Designing a minibinder against a Gordonia SseB N-terminal domain-containing protein

Target, the SseB protein N-terminal domain-containing protein from Gordonia: MTTYVDEVRAYLSGFGDPPRLYDALRDVTLVIPLDLHGRLFTLVEAGIPWMLAFTTSERLREFAELTDRDLNEVRYLDVPGHSLIDRVLDQAREPTGLVVDPASPSTMTFPPSRELTPHCYYDDEGEVVR

Starting binder: MYLVKVKASPEQVPEFEAILKEIAGDDLAYNFMPDGTIIAALFEEEQAKEAARRLGAKKIEPQDLN

Computed backbone of the complex, before any changes:
């Protein structure tokens, strides 16, 4: 059985298999931070909103320290990857990507493409498909 | 999605988890905070209302991306 961490390691080493990586992403439990108002964290980069997620609470803690956030004020949920993708990202108002374990050696970026969110994505020409 | 927040004693935790699993199934999304609060996310309004009712939470809190 191949875990998300194993598939990321393979991908970063040049031996990855994108379909396996996406399957593993759907099976992993992700730690999702909430802001002080209970909202999901997103960042806009290159005009695209990106949701931040973490494979462990330790990864979240490391990120919080690097970005000068008080961990005691950080609320978070453990969300199955398929639920995050299908129930949150694929239903967003605009195509939203996912960054897992940001600012770490295992950082993985999932663009808002048909492969991630088939009902809310940017096509090859950069047009929004909903 | 909708957040449901409730304080839980250690004795209540297994019961509350079972209720959330019954309502949410394989979409179960929750965690325990250091202050003893359970925070749960329900992806349908009716699920959130039922969870709030069964756990004794006073309200549900709609959440969106952004």
């Amino acid at each position: 059985m191949t875990t998300y961490v194993d598939e990321v390691r393979a991908y970063l080493s040049g031996f990855g298999d994108p379909p396996r990586l996406y399957d593993a992403l759907r099976d992993v439990t992700l730690v999702i931070p909430l802001d002080l108002h209970g909202r999901l964290f997103t960042l806009v980069e290159a005009g695209i909103p990106w949701m931040l997620a973490f494979t462990t609470s330790e990864r979240l803690r490391e990120f919080a320290e690097l970005t000068d956030r008080d961990l005691n004020e950080v609320r978070y949920l453990d969300v199955p990857g398929h639920s995050l993708i299908d129930r949150v990202l694929d239903q967003a108002r605009e195509p939203t990507g996912l960054v897992v374990d940001p600012a770490s050696p295992s950082t993985m970026t999932f663009p808002p493409s048909r492969e991630l969110t088939p009902h809310c994505y940017y096509d090859d020409e950069g047009e929004v498909v909903r | 999605m909708y957040l449901v927040k409730v304080k839980a004693s250690p004795e209540q935790v297994p019961e509350f988890e079972a209720i959330l699993k019954e309502i949410a199934g394989d979409d179960l999304a929750y965690n325990f905070m250091p202050d003893g609060t359970i925070i749960a996310a329900l992806f349908e309004e009716e699920q959130a209302k039922e969870a709030a009712r069964r756990l004794g939470a006073k309200k549900i809190e709609p959440q969106d991306l952004n």

All structures and binding outcomes here are computed predictions, not measurements.

1. What does F43Y do, at a binder loop position that rests against target S83, R87 and V88? Result: Predicted binding is weaker, so the starting design remains the reference, the best design so far. Tyrosine keeps the same neighbors, so the contacts do not explain the loss, though its hydroxyl may be costly to bury.

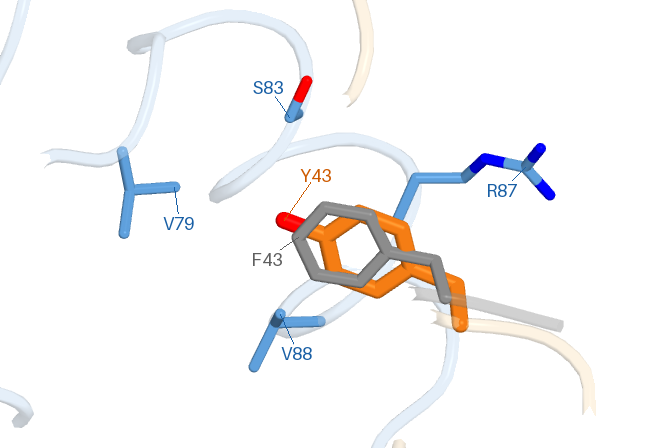
F43Y, with the old side chain in gray, the new one in orange, and target V79, S83, R87 and V88 in blue. In every panel, a dashed line is a polar contact in that particular model; some don't hold up in repeat predictions, and the text doesn't count them.

2. What about P14A, which replaces a proline in the binder's first helix that has no lasting contact with the target? Result: Predicted binding is about the same, and the reference keeps P14. Alanine makes no lasting contact either, which probably accounts for the lack of effect.

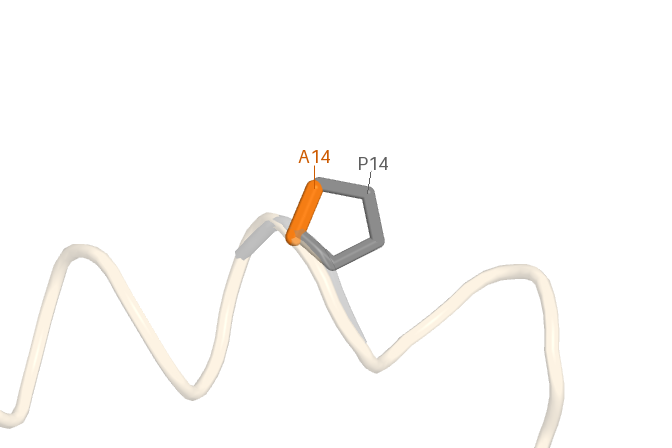
P14A, with no target residue near enough to be drawn.

3. Binder L28, in a loop, only grazes target D78 and P80. How does L28W fare? Result: The change is predicted to weaken binding greatly and is dropped. The variant cannot be placed reliably on the target, so there are no new contacts to interpret. The large ring may disturb the loop's shape.

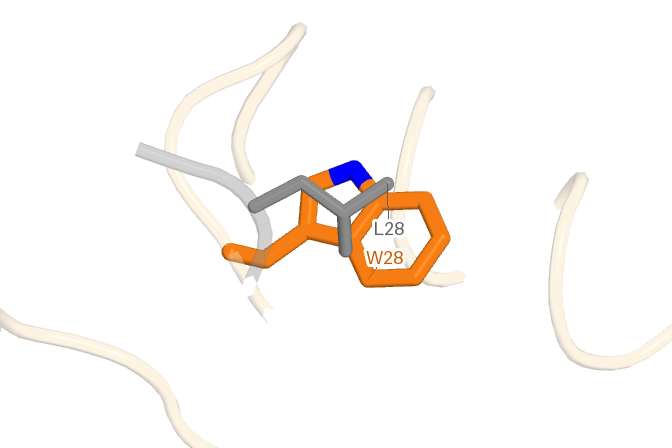
L28W, with no target residue within drawing range.

4. What happens when N66D puts a negative charge on the binder's last side chain, which lightly brushes target T42 and E94? Result: There is little difference in predicted binding, and N66 stays. The aspartate lies against target R93 and forms a salt bridge with it, but also sits near the negative E94. Attraction and repulsion may roughly cancel.

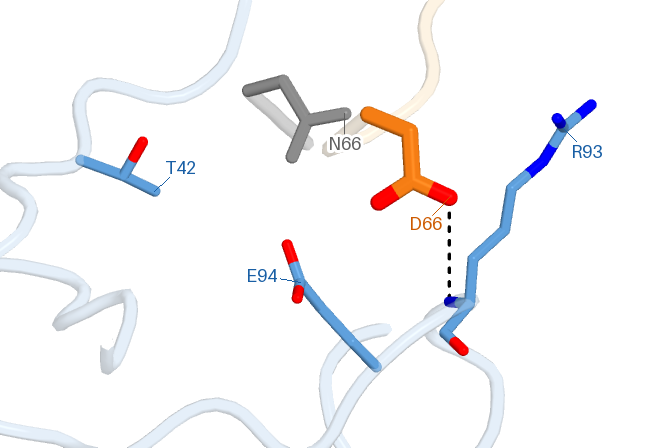
N66D beside target T42, R93 and E94.

5. Binder L65, in the C-terminal tail, nestles among target L40, T42, M51, V88 and T96. What follows from L65N? Result: Predicted binding is stronger, and this variant becomes the reference. Asparagine lies against target R39 and L40 and hydrogen bonds to the L40 backbone, while binder N66 gains contact with target R93. The rearranged tail seems to make up for the lost hydrophobic packing in this version of the binder.

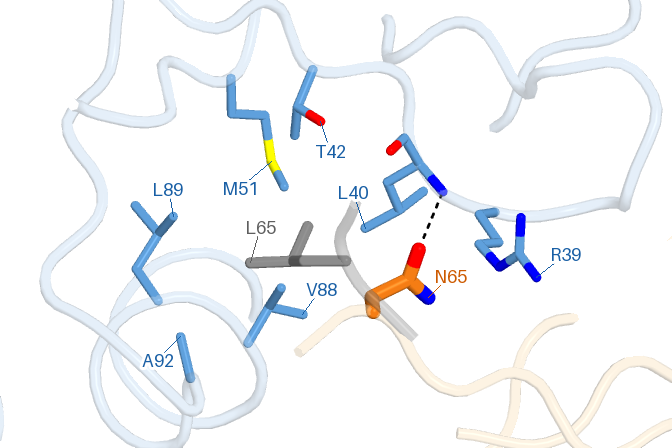
L65N with target R39, L40, T42, M51, V88, L89 and A92.

6. How does the binder respond to L3F, on its first strand, where leucine sits against target G38? Result: Predicted binding is much weaker, and the reference stands. The ring meets target L77 instead, while binder N31 loses its hydrogen bond to target D78 and binder N66 parts from target R93. With these surroundings, making room for the ring may unsettle other parts of the interface.

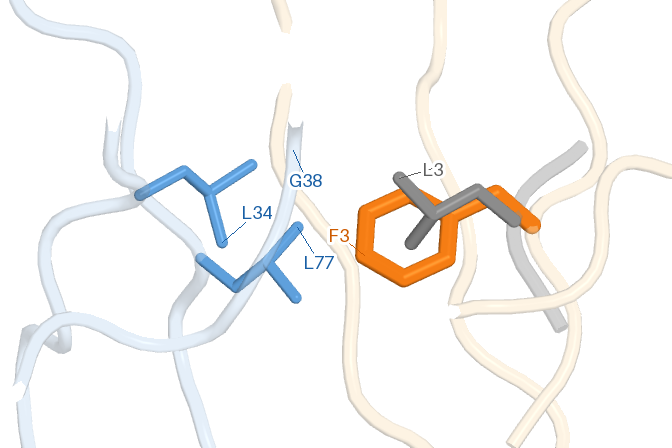
L3F with target L34, G38 and L77.

7. Binder Q63, on the fourth strand, touches target G38 and hydrogen bonds to the backbone of target H37. What is the effect of Q63H? Result: It is predicted to diminish binding, so Q63 stays. Histidine still touches G38 but makes no hydrogen bond, suggesting that glutamine's flexible amide reaches this loop's backbone more easily.

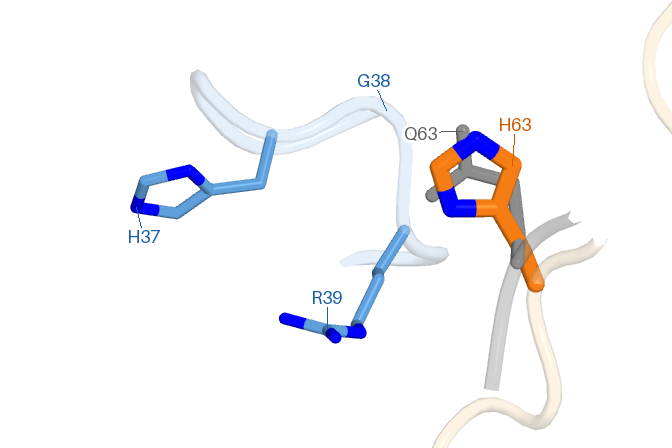
Q63H next to target H37, G38 and R39.

8. What comes of D64W, at a binder tail position that forms a salt bridge with target R93? Result: Binding is predicted to weaken sharply, and the change is discarded. Tryptophan finds no stable partner on the target. Binder Q63 gains a hydrogen bond to the backbone of target R39, but this apparently cannot replace the charge pair.

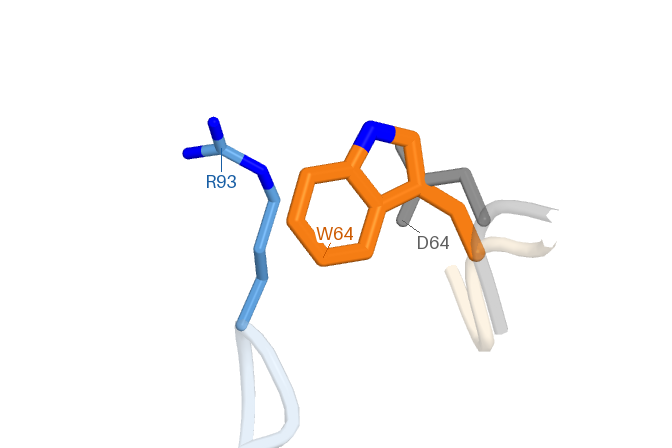
D64W and target R93.

9. What does L28V do, placing a smaller, branched side chain where the binder's leucine skims target D78 and P80? Result: Predicted binding is weaker, and L28 is retained. Valine skims the same residues, so the contacts offer no explanation. Since both a larger and a smaller replacement lose ground, leucine may support the binder's own loop structure.

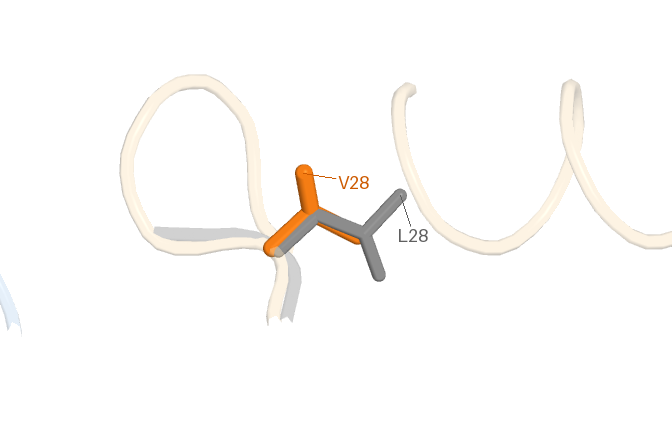
L28V, with no target residue close enough to appear.

10. Binder D26, in a loop, hydrogen bonds through its backbone to target H82. How does D26F turn out? Result: The variant's predicted binding is far weaker, and it is set aside. The backbone bond survives, leaving the cause unclear. A large hydrophobic ring may be ill suited to a loop position that held a small polar group.

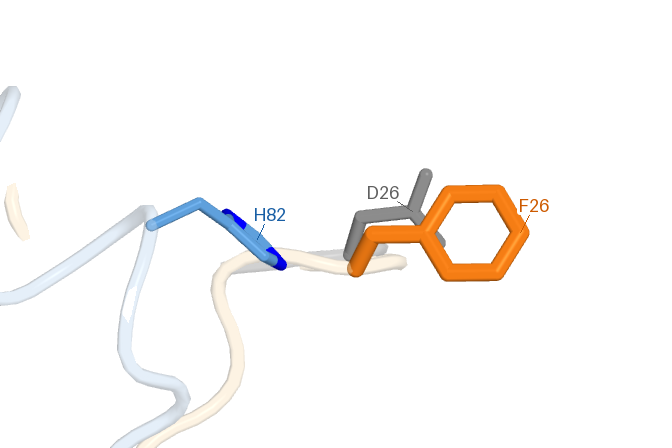
D26F and target H82.

11. What if A41L lengthens a side chain on the binder's third strand that only just reaches target L77? Result: The change is predicted to boost binding and joins L65N in the reference. Leucine presses against target L40 and L77, and binder M1 gains contact with target V88. Fuller coverage of this hydrophobic patch probably outweighs the loss of the hydrogen bond from binder N31 to target D78.

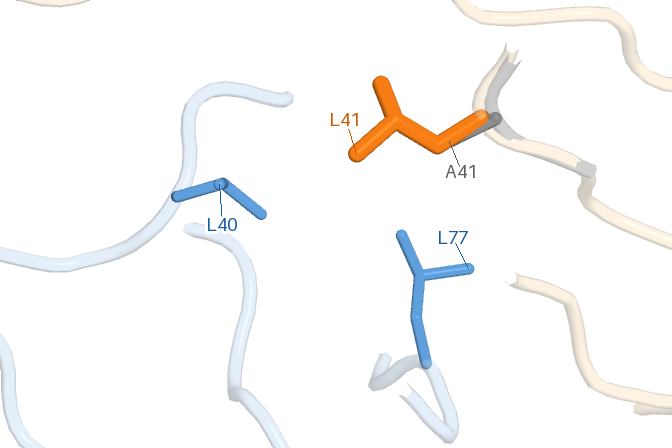
A41L with target L40 and L77.

12. Binder A29, in the loop before the second strand, lies against target V79. What does A29W bring? Result: It is predicted to diminish binding severely, so alanine stays. No dependable bound arrangement emerges. Tryptophan may be too bulky to let the neighboring binder Y30 keep the backbone pairing with target D78 seen in the starting design.

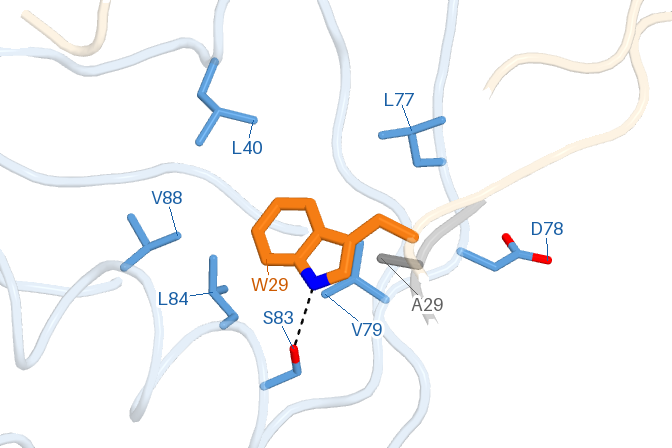
A29W with target L40, L77, D78, V79, S83, L84 and V88.

13. With binder L41 in place, binder N65 has only glancing contact with target V88, A92 and R93. What happens with N65L, a return to the starting residue? Result: Predicted binding is stronger, giving a new reference that differs from the start only by A41L. Leucine settles among target L40, F41, T42, M51 and V88. Binder I39 gains contact with target L34 and binder Q63 hydrogen bonds to the target L40 backbone, while binder L3 leaves target G38. The preference at position 65 thus reverses with A41L, perhaps because asparagine no longer makes its backbone hydrogen bond in that setting.

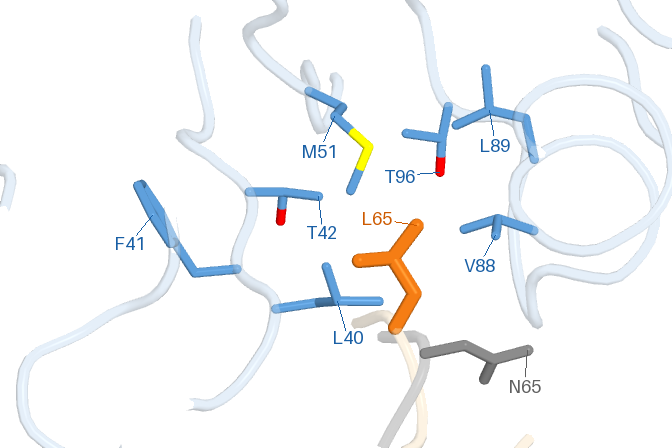
N65L with target L40, F41, T42, M51, V88, L89 and T96.

14. How does F43E fare, putting an acid where the binder's ring rests on target S83, R87 and V88? Result: Predicted binding is much weaker, and F43 remains. The variant has no reliably modelled position on the target. Although glutamate could in principle pair with R87, this outcome and that of F43Y suggest that the site favors a wholly nonpolar side chain.

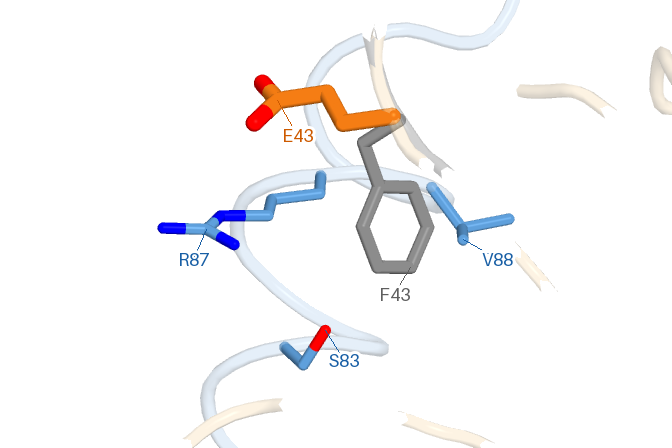
F43E beside target S83, R87 and V88.

15. Binder L3 now leans on target R39. What is the effect of L3P? Result: The change is predicted to weaken binding greatly and is not kept. Proline only grazes target G38, and the binder shifts. Binder D27 gains a backbone hydrogen bond to target S83 and contact with R87, and binder N31 meets target L77. However, binder M1, I39 and Q63 lose their packing with target L40, L34 and R39, respectively. Proline lacks a backbone NH and probably distorts the strand.

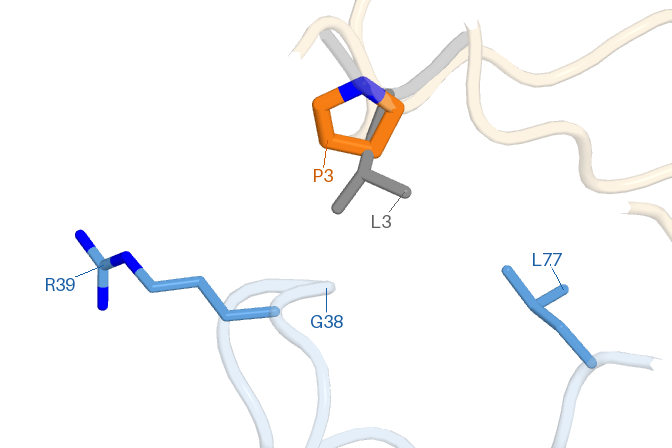
L3P with target G38, R39 and L77.

16. What about K5Q, on the binder's first strand, where lysine hydrogen bonds to the backbone of target H37? Result: Predicted binding holds about level, and K5 stays. Glutamine bonds to target R75 instead. Binder Q63 trades its contacts with target R39 and L40 for a hydrogen bond to the G38 backbone, and binder I39 loses touch with target L34. The gains and losses appear to balance.

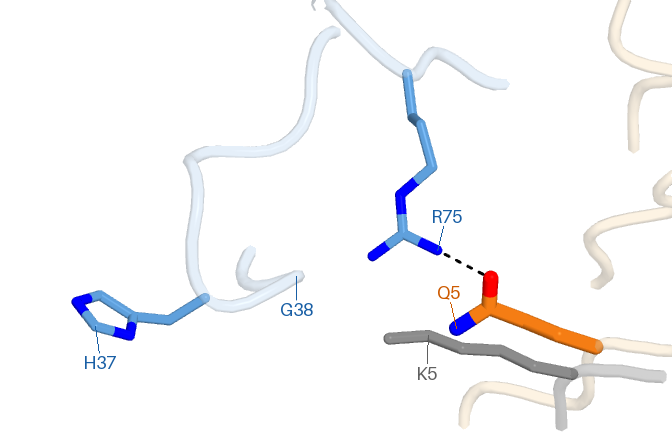
K5Q with target H37, G38 and R75.

17. What does D26N do, removing the charge from the binder residue whose backbone bonds to target H82? Result: Predicted binding is essentially unchanged, so the reference keeps D26. Asparagine preserves the backbone bond. Set beside D26F, this suggests that modest size or polarity matters more here than charge.

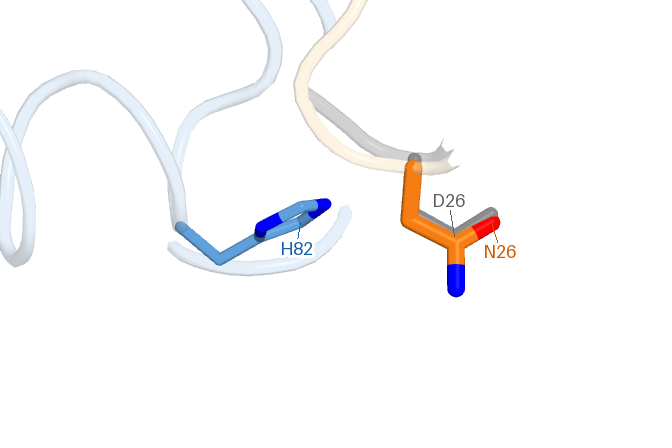
D26N and target H82.

18. What happens when L3F and P14A are made together, with binder L3 resting on target R39 and binder P14 lacking any lasting target contact? Result: The pair is predicted to strengthen binding, and both changes enter the reference. F3 lies against target R39 and L40, while A14 remains without a steady partner. Binder N31 gains contact with target L77, and binder L65 touches target A92 and pairs backbone to backbone with R93, though binder L41 loses contact with target L40. Neither change is tested alone on this reference, so neither can take the credit. The contrast with the earlier L3F variant could stem from binder L41, L65, A14 or a combination.

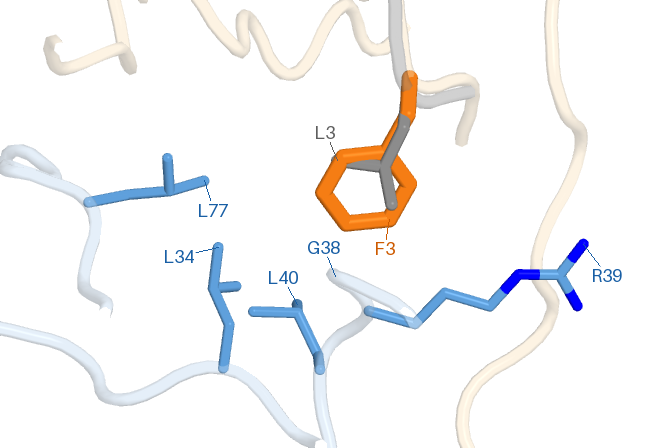
L3F with target L34, G38, R39, L40 and L77.

The best design overall is variant 18, which carries L3F, P14A and A41L. Its predicted binding is far stronger than that of the starting design, and its interface is modelled with confidence.

Final binder: MYFVKVKASPEQVAEFEAILKEIAGDDLAYNFMPDGTIIALLFEEEQAKEAARRLGAKKIEPQDLN

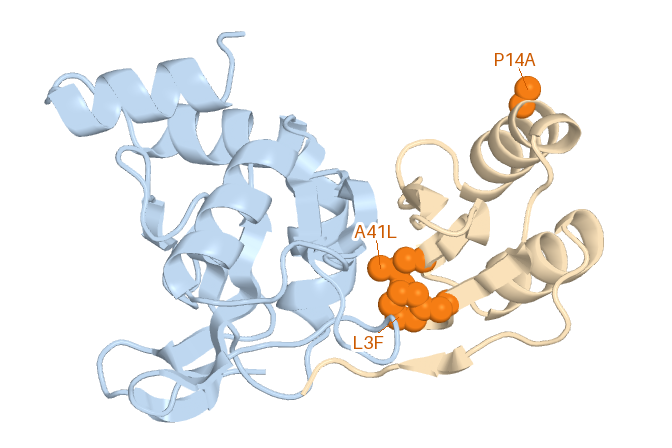
The whole final complex, with the target in pale blue, the binder in pale orange, and side chains that differ from the start as orange spheres.

What does this target want from a binder? The predictions favor hydrophobic side chains over its nonpolar surface: binder L41 against target L77, binder F43 against target S83, R87 and V88, and binder L65 against target T42, M51 and A92. Binder M1, M33 and I39 add packing, though they are untested. Some choices depend on their company. Leucine is favored over asparagine at binder position 65 only once L41 is present, and phenylalanine at position 3 is favored only in the design that also has A14, L41 and L65.

Polar contacts surround this packing in the final model. Binder Y30 pairs with the backbone of target D78, binder D27 and E44 form salt bridges with target R87, and binder D64 forms one with target R93. The predictions favor keeping that acid at 64, along with glutamine at 63 to reach the target's loop backbone. Binder position 5 accepts lysine or glutamine, and position 26 accepts aspartate or asparagine.

On the binder, the predictions argue against bulky aromatic residues at 26, 28, 29 and 64, valine at 28, a hydroxyl or negative charge at 43, histidine at 63, and proline in the strand at 3.